# Nanobody edits against ribosome-binding factor A

The target is ribosome-binding factor A from the Parcubacteria group, a bacterial ribosome assembly protein. Its site spans helices, strands and loops, mixing hydrophobic and polar side chains.

Target sequence: MPHTDRRTKVAMLLKELAATFIQQEANANPLITVTNVNISPDLSQATIFFTTIPDGREGDALIFLKRNATNLRNYLKKKMRIKAIPHLEFMVDAGERHRQHMDELVHEIEEKKKE

Starting nanobody: QWQLVESGGGLVQAGGSLRLSCTASGFTFPIRGMGWYRQTAGNEREWVAFISNSGSPNYADSVKGRFTISRDNAKNTVYLQMNSLKPEDTAVYYCAAVANVNFQYRKYWGQGTPVTVSS

Predicted complex (target, then binder):
């Protein structure tokens, strides 16, 4: 298998499992969305990108994620069944935050047209 | 298909109270929380309050102590009790529902209900 194909498969599974872990373990205050996962070419590092609902709570979410990183890593070990889980980092998805803001503006425009 | 039905807006004097409600129906994915946003002309939509499925309320600093969000999960309905209203609370209030769609949270918006607070 090409190295790129394995990297993509691991990223997709990690994204789904991280999202599942967060939904099971977080108090939903804020709600945390995993939007993307990037994995280094050597599969040693993974960056988990996230946003929050409500927006602006990313600091609180980061504290939760960092506190739970060991538990998340253990969850991934059980579910992924791979030799080594990448080292996990967490980062706010600034692009998704911008898209959510744009969706709010589009909704406002559409509601004004109905008047 | 899905609906968010808002009610309770109107005109009120400063210091007065209003209670907003919003009922969600027709969603094919689980709703994980509901909340309220508000918007004035020419400004971006501002978060006001949010309550998750667990019932944990959260508020913007500008409304803490004056507004209370609550919910009735059996009816998929959220309420915003707005007390000690100020003219700066004047806005269109939008209900938002957050659904879990294939492990991603998506926000869904109501049509908005106008609130005017006269001095």
């Amino acid at each position: 298998m090409p190295h790129t194909d394995r990297r993509t498969k691991v990223a997709m599974l990690l994204k789904e499992l991280a999202a599942t872990f967060i939904q099971q373990e977080a108090n939903a205050n804020p709600l945390i969305t995993v939007t993307n996962v990037n994995i280094s070419p050597d599969l040693s590092q993974a960056t988990i990108f996230f946003t929050t609902i409500p927006d602006g709570r990313e600091g609180d979410a980061l504290i939760f994620l960092k506190r739970n990183a060991t538990n998340l890593r253990n969850y991934l070990k059980k579910k992924m069944r791979i030799k080594a889980i990448p080292h996990l980092e967490f980062m706010v998805d600034a692009g998704e935050r911008h898209r959510q803001h744009m969706d709010e503006l589009v909704h406002e425009i559409e509601e004004k047209k109905k008047e | 298909q899905w609906q968010l039905v808002e009610s309770g807006g109107g005109l009120v004097q400063a210091g007065g109270s209003l209670r907003l409600s919003c009922t969600a129906s027709g969603f094919t994915f689980p709703i994980r929380g509901m909340g309220w946003y508000r918007q004035t002309a020419g400004n971006e939509r501002e978060w006001v309050a949010f309550i998750s499925n667990s019932g944990s309320p959260n508020y913007a600093d500008s409304v803490k102590g004056r507004f209370t969000i609550s919910r009735d999960n059996a009816k998929n309905t959220v309420y915003l009790q707005m007390n000690s209203l100020k003219p700066e609370d004047t806005a269109v209030y939008y209900c938002a529902a957050v659904a879990n769609v294939n492990f991603q949270y998506r926000k869904y918006w109501g049509q908005g209900t106008p609130v005017t607070v006269s001095s």

All structures and binding outcomes here are computed, not measured, and reflect how a predictive model judges the interface. Numbering is sequential along each chain, not by antibody convention. Every edit is on the binder, and each mutant is made from and compared with the parent, the best design so far.

## 1. p.Val98Ile and p.Tyr105Arg

In CDR3, Val98 rests on target Leu31 and Ile53, and Tyr105 on target Leu31, Ile32 and Thr33. What happens when one grows and the other gains a charge?

Result: The mutant underperforms in silico and has no reliable pose. Arginine may suit this hydrophobic patch poorly, though either edit could be responsible.

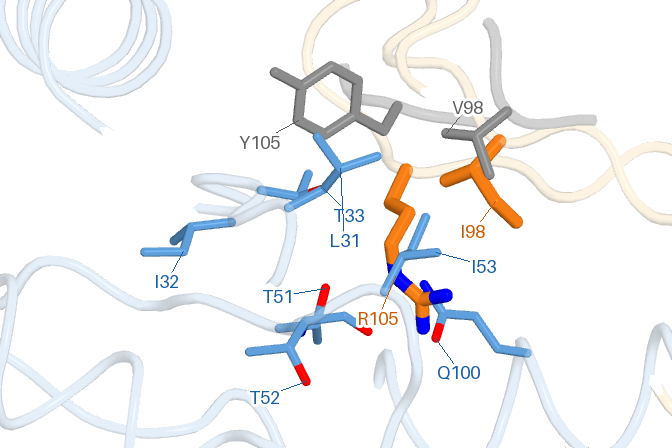
Edits p.Val98Ile and p.Tyr105Arg near target Leu31, Ile32 and Ile53, with old side chains gray, new ones orange and target residues blue. Only one of the repeated predictions is pictured each time, with dashes for its possible hydrogen bonds; the text counts only contacts that most of the models share.

## 2. p.Asn58Asp and p.Lys107Glu

Asn58 in CDR2 hydrogen-bonds to target Asn29, while Lys107 in CDR3 forms a salt bridge with target Glu104. How do two acidic replacements fare?

Result: The pair is computed to be unfavorable, leaving the pose uncertain. Repulsion between the new Glu107 and target Glu104 is one possible cause.

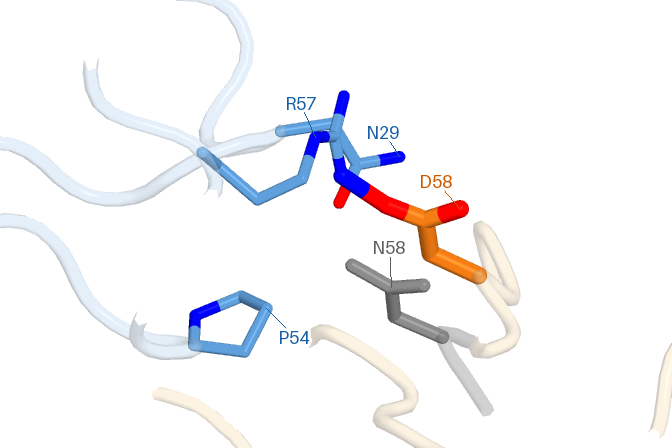
Edit p.Asn58Asp near target Asn29, Pro54 and Arg57.

## 3. p.Phe103Gly

Phe103 in CDR3 only grazes target Ala19, Thr20 and Gln23. What does removing its side chain do?

Result: Weaker binding is predicted, without a dependable pose. The ring may support the loop's shape, which flexible glycine would loosen.

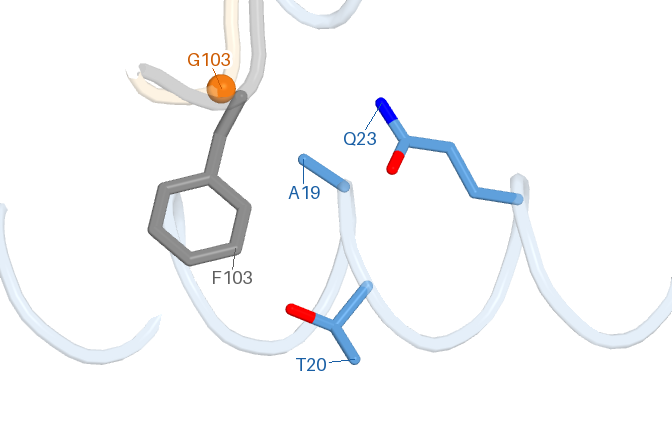
Edit p.Phe103Gly beside target Ala19, Thr20 and Gln23.

## 4. p.Ser52Trp and p.Tyr105Leu

Ser52 in CDR2 touches target Ala28, and binder Tyr105 covers target Leu31, Ile32 and Thr33. How do these more hydrophobic replacements compare?

Result: This is a poorer predicted binder that cannot be placed confidently. Tryptophan may crowd the target loop, or leucine may cover the strand less well.

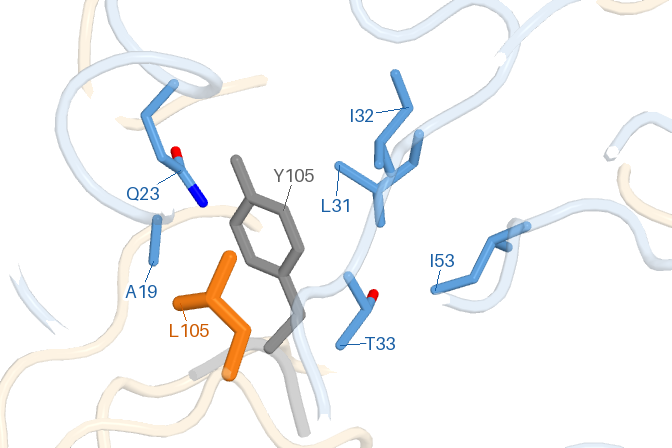
Edit p.Tyr105Leu near target Leu31, Ile32 and Thr33.

## 5. p.Gln104Lys

Gln104 in CDR3 brushes target Lys15, Thr33 and Thr35. What follows from a positive charge here?

Result: The mutant is expected to be a weaker binder, and its pose is unresolved. The new lysine may repel target Lys15.

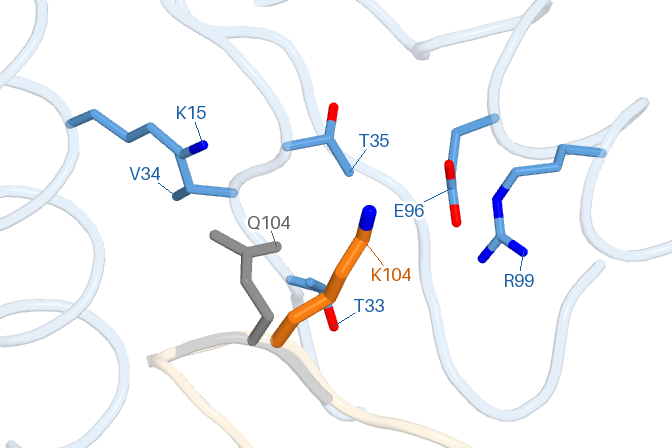
Edit p.Gln104Lys near target Lys15, Thr33 and Thr35.

## 6. p.Gly33Val

Gly33 in CDR1 makes no consistent target contact. What does a small branched side chain change?

Result: The mutant outperforms in silico and becomes the parent. Val33 meets target Leu31, probably burying more hydrophobic surface. The pose shifts, with binder Lys107 reaching target Ile53 and binder Phe50 leaving target Leu31.

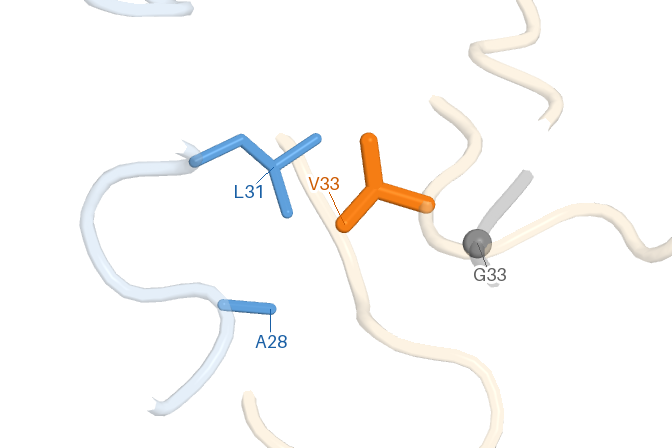
Edit p.Gly33Val beside target Ala28 and Leu31.

## 7. p.Tyr105Phe and p.Tyr108Gln

Binder Tyr105 now lies against target Leu31 and Ile32, while Tyr108, also in CDR3, has no regular target partner. What if one loses its hydroxyl and the other its ring?

Result: Much weaker binding is predicted, with no trustworthy pose. The hydroxyl may matter, or Tyr108 may brace the loop; the pair cannot distinguish these.

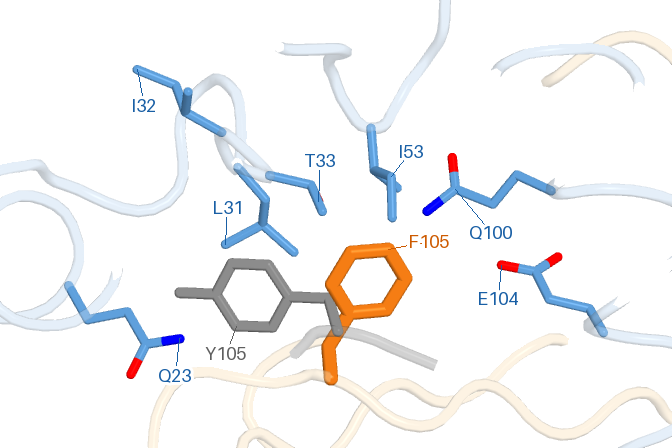
Edit p.Tyr105Phe near target Gln23, Leu31 and Ile32.

## 8. p.Tyr108Ser

Binder Tyr108, without a stable target contact, now changes alone. How does serine fare?

Result: The edit is computed to be unfavorable, and the pose is uncertain. Target contacts do not explain this, so the ring may play a structural role within the nanobody.

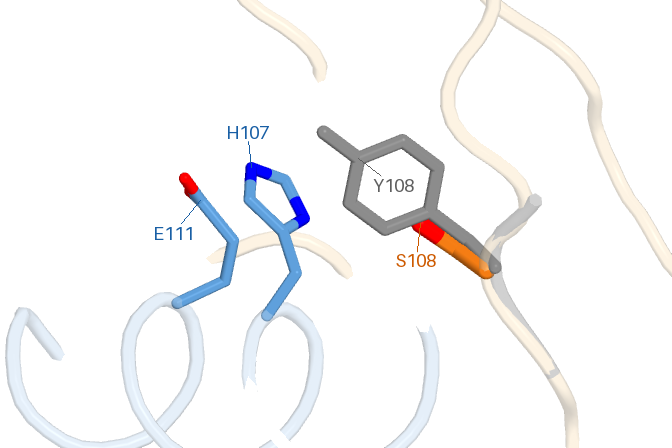
Edit p.Tyr108Ser with target His107 and Glu111.

## 9. p.Arg32Lys

Arg32 in CDR1 leans on target Leu31. What comes of keeping the charge on a slimmer side chain?

Result: This better predicted binder becomes the parent. Lys32 also touches target Leu31, so the contacts leave the gain unexplained.

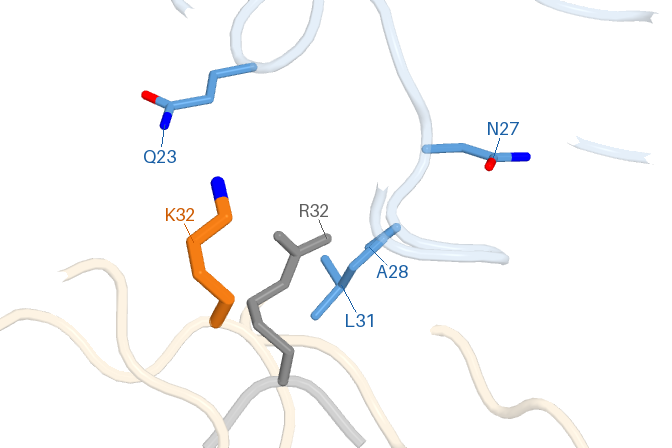
Edit p.Arg32Lys near target Asn27, Ala28 and Leu31.

## 10. p.Val33Ile and p.Asn100Arg

Binder Val33 contacts target Leu31, and Asn100 in CDR3 hydrogen-bonds to target Gln23. What does enlarging both do?

Result: The mutant underperforms in silico. Ile33 additionally reaches target Ile53, while Arg100 touches target Gln23 without the hydrogen bond. The pose shifts, adding contacts elsewhere but parting binder Phe50 from target Ile53 and binder Tyr105 from target Ile32. These losses may outweigh the gains.

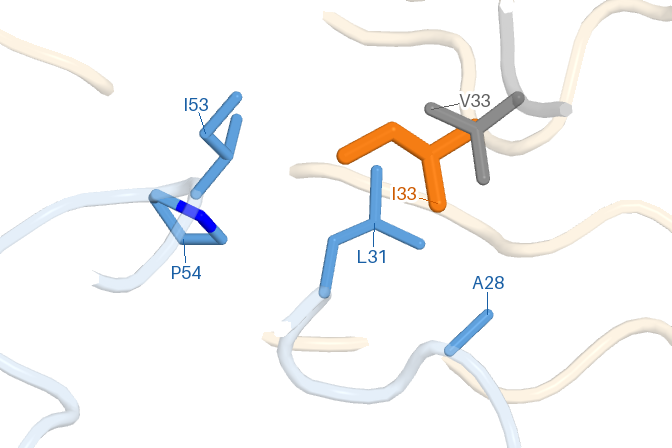
Edit p.Val33Ile near target Leu31 and Ile53.

## 11. p.Phe103Ser and p.Tyr105Ala

Binder Phe103 sits on target Ala19, and binder Tyr105 on target Leu31 and Ile32. How do two small residues compare?

Result: This is a far poorer predicted binder, lacking a reliable pose. Removing both rings probably strips CDR3 of much of its packing surface.

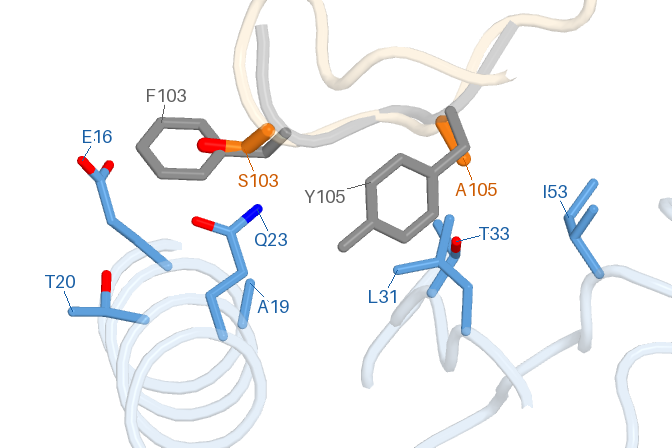
Edits p.Phe103Ser and p.Tyr105Ala near target Ala19, Gln23 and Leu31.

## 12. p.Val98Ile

Binder Val98 touches target Leu31 and Ile53. What does one extra carbon do on its own?

Result: The mutant is predicted to bind more weakly. Ile98 keeps both partners, and binder Phe103 and Tyr105 gain target Glu16 and Ile53, respectively. Contacts do not account for the decline, though crowding is possible.

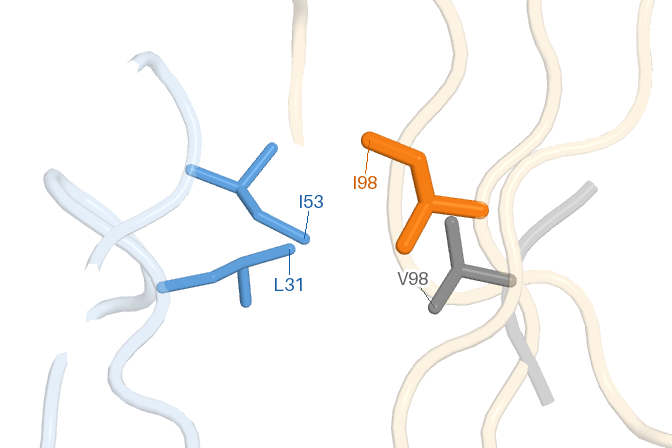
Edit p.Val98Ile beside target Leu31 and Ile53.

## 13. p.Asn58Asp and p.Asn100Trp

Binder Asn58 and Asn100 hydrogen-bond to target Asn29 and Gln23, respectively. What happens with an acid at the first and a large ring at the second?

Result: The mutant is predicted to bind far more tightly and becomes the parent. Asp58 keeps its hydrogen bond and adds a salt bridge to target Arg57. Trp100 spreads across target Ala19, Thr20 and Gln23, and binder Phe103 gains target Glu16. Charge pairing and helix coverage may both contribute, but neither edit is tested alone.

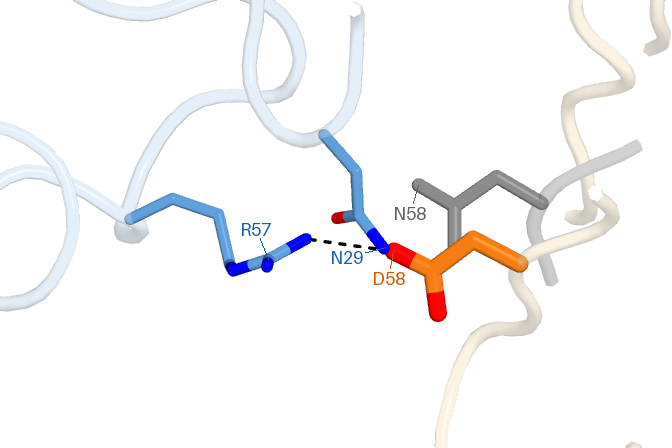
Edit p.Asn58Asp with target Asn29 and Arg57.

## 14. p.Phe103Arg

Binder Phe103 now rests against target Glu16. How does a positive residue fare beside this acid?

Result: The edit is computed to be unfavorable. Arg103 hardly reaches the glutamate, suggesting that ring packing is lost with no salt bridge in return.

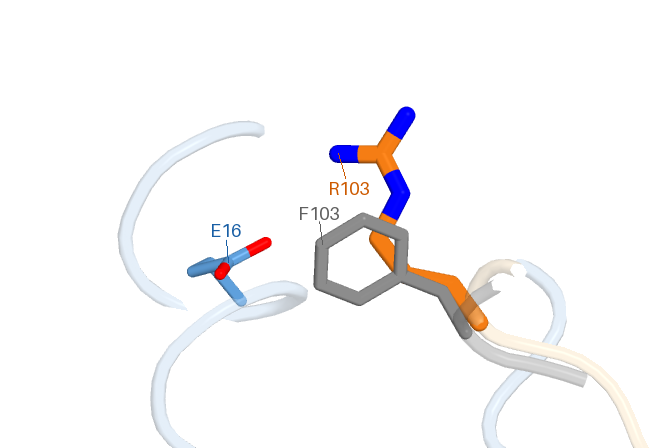
Edit p.Phe103Arg near target Glu16.

## 15. p.Trp100Tyr

Binder Trp100 covers target Ala19, Thr20 and Gln23. What does a smaller aromatic do?

Result: A weaker binder is expected. Tyr100 retains only target Gln23, so tryptophan's broader ring system probably spans the helix better.

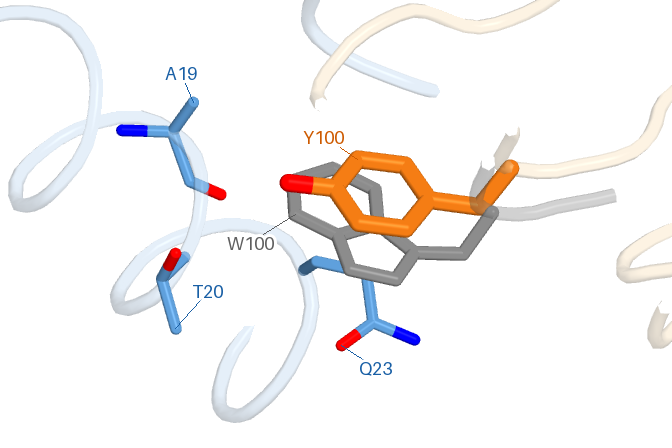
Edit p.Trp100Tyr beside target Ala19, Thr20 and Gln23.

## 16. p.Phe103Gly

With binder Phe103 on target Glu16, how does glycine fare in this parent?

Result: It again underperforms in silico. Gly103 has no lasting target contact, and the pose shifts. Binder Gln39 loses its hydrogen bond to target Glu108, and binder Tyr105 leaves target Ile32. The ring may help orient the wider interface.

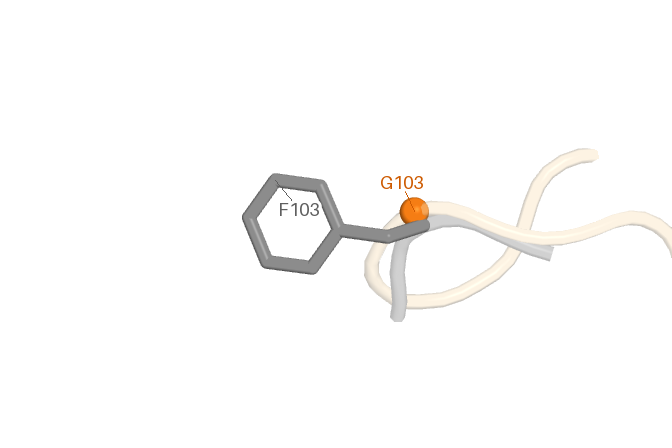
Edit p.Phe103Gly, with no target residue near enough to show.

## 17. p.Tyr105Arg

Binder Tyr105 contacts target Gln23, Leu31 and Ile32. What does arginine do as a single edit?

Result: The mutant is a much poorer predicted binder, with no convincing placement. A flexible, charged chain probably substitutes badly for tyrosine on this largely hydrophobic surface.

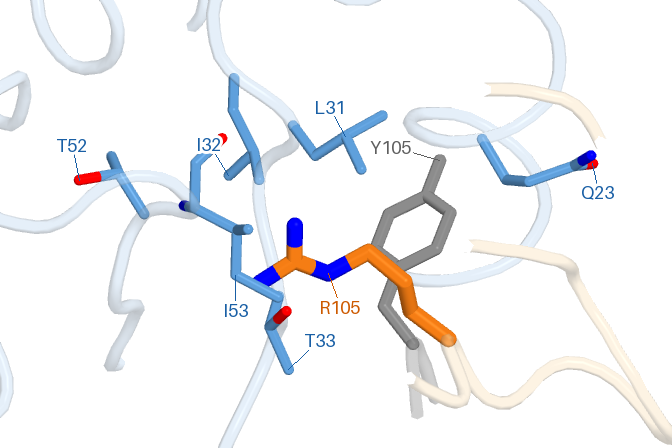
Edit p.Tyr105Arg near target Gln23, Leu31 and Ile32.

## 18. p.Phe50Ile

Phe50 in CDR2 lies against target Ile53 and Pro54. How does a branched aliphatic chain compare?

Result: The mutant is predicted to bind more weakly. Ile50 keeps only target Pro54. Binder Arg45 and Tyr94 gain helix contacts, but binder Glu44 loses its hydrogen bond to target His101, and binder Asp58 its packing against target Asn29. Branching near the backbone may fit awkwardly here.

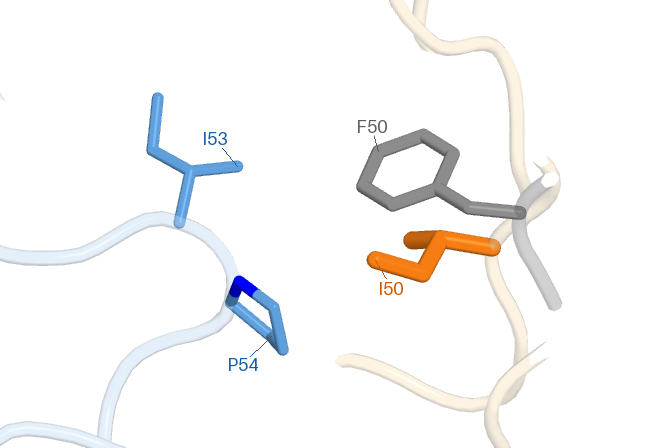
Edit p.Phe50Ile beside target Ile53 and Pro54.

## 19. p.Phe50Leu

What if leucine takes binder Phe50's place against target Ile53 and Pro54?

Result: Predicted binding is about unchanged, and the parent stays. Leu50 also keeps only target Pro54, while binder Lys32 gains target Leu31 and binder Ser56 hydrogen-bonds to target Asn29. Losing target Ile53 therefore seems insufficient to explain the isoleucine result.

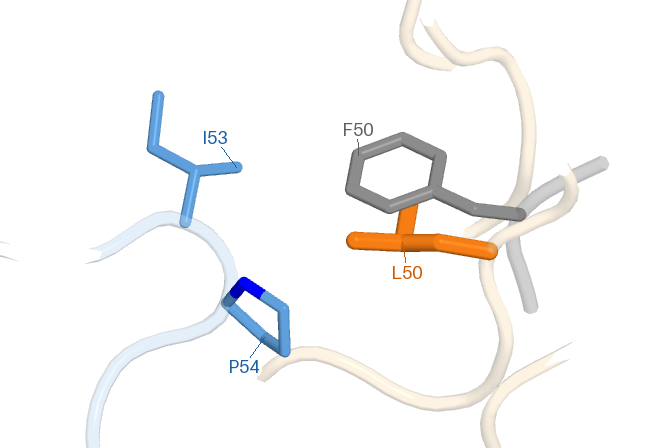
Edit p.Phe50Leu beside target Ile53 and Pro54.

## What this target wants

The best design is mutant 13, carrying p.Arg32Lys, p.Gly33Val, p.Asn58Asp and p.Asn100Trp. It far outperforms the start in silico, and its interface is modelled with moderate confidence.

Final sequence: QWQLVESGGGLVQAGGSLRLSCTASGFTFPIKVMGWYRQTAGNEREWVAFISNSGSPDYADSVKGRFTISRDNAKNTVYLQMNSLKPEDTAVYYCAAVAWVNFQYRKYWGQGTPVTVSS

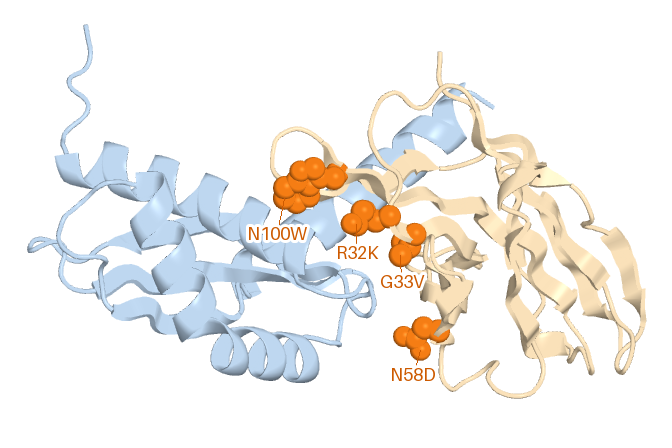
The final complex, with the target pale blue, the binder pale orange and side chains differing from the start as orange spheres.

The predictions favor closely fitted hydrophobic cover over target Leu31, Ile32 and Ile53, supplied by binder Val33, Val98 and Tyr105. Nearby, they prefer lysine to arginine at binder position 32, and phenylalanine or leucine at 50, against target Pro54.

Along the target helix from Glu16 to Gln23, they favor the binder aromatics Trp100 and Phe103. Binder Asp58, favored together with Trp100, pairs with target Asn29 and Arg57. Framework Gln39 and Glu44 add hydrogen bonds, though neither is varied.

The predictions argue against replacing binder Phe103, Tyr105 or Tyr108, placing lysine at 104 or isoleucine at 50 or 98, and possibly reversing the charge at 107. Extra contacts alone do not ensure a better predicted binder.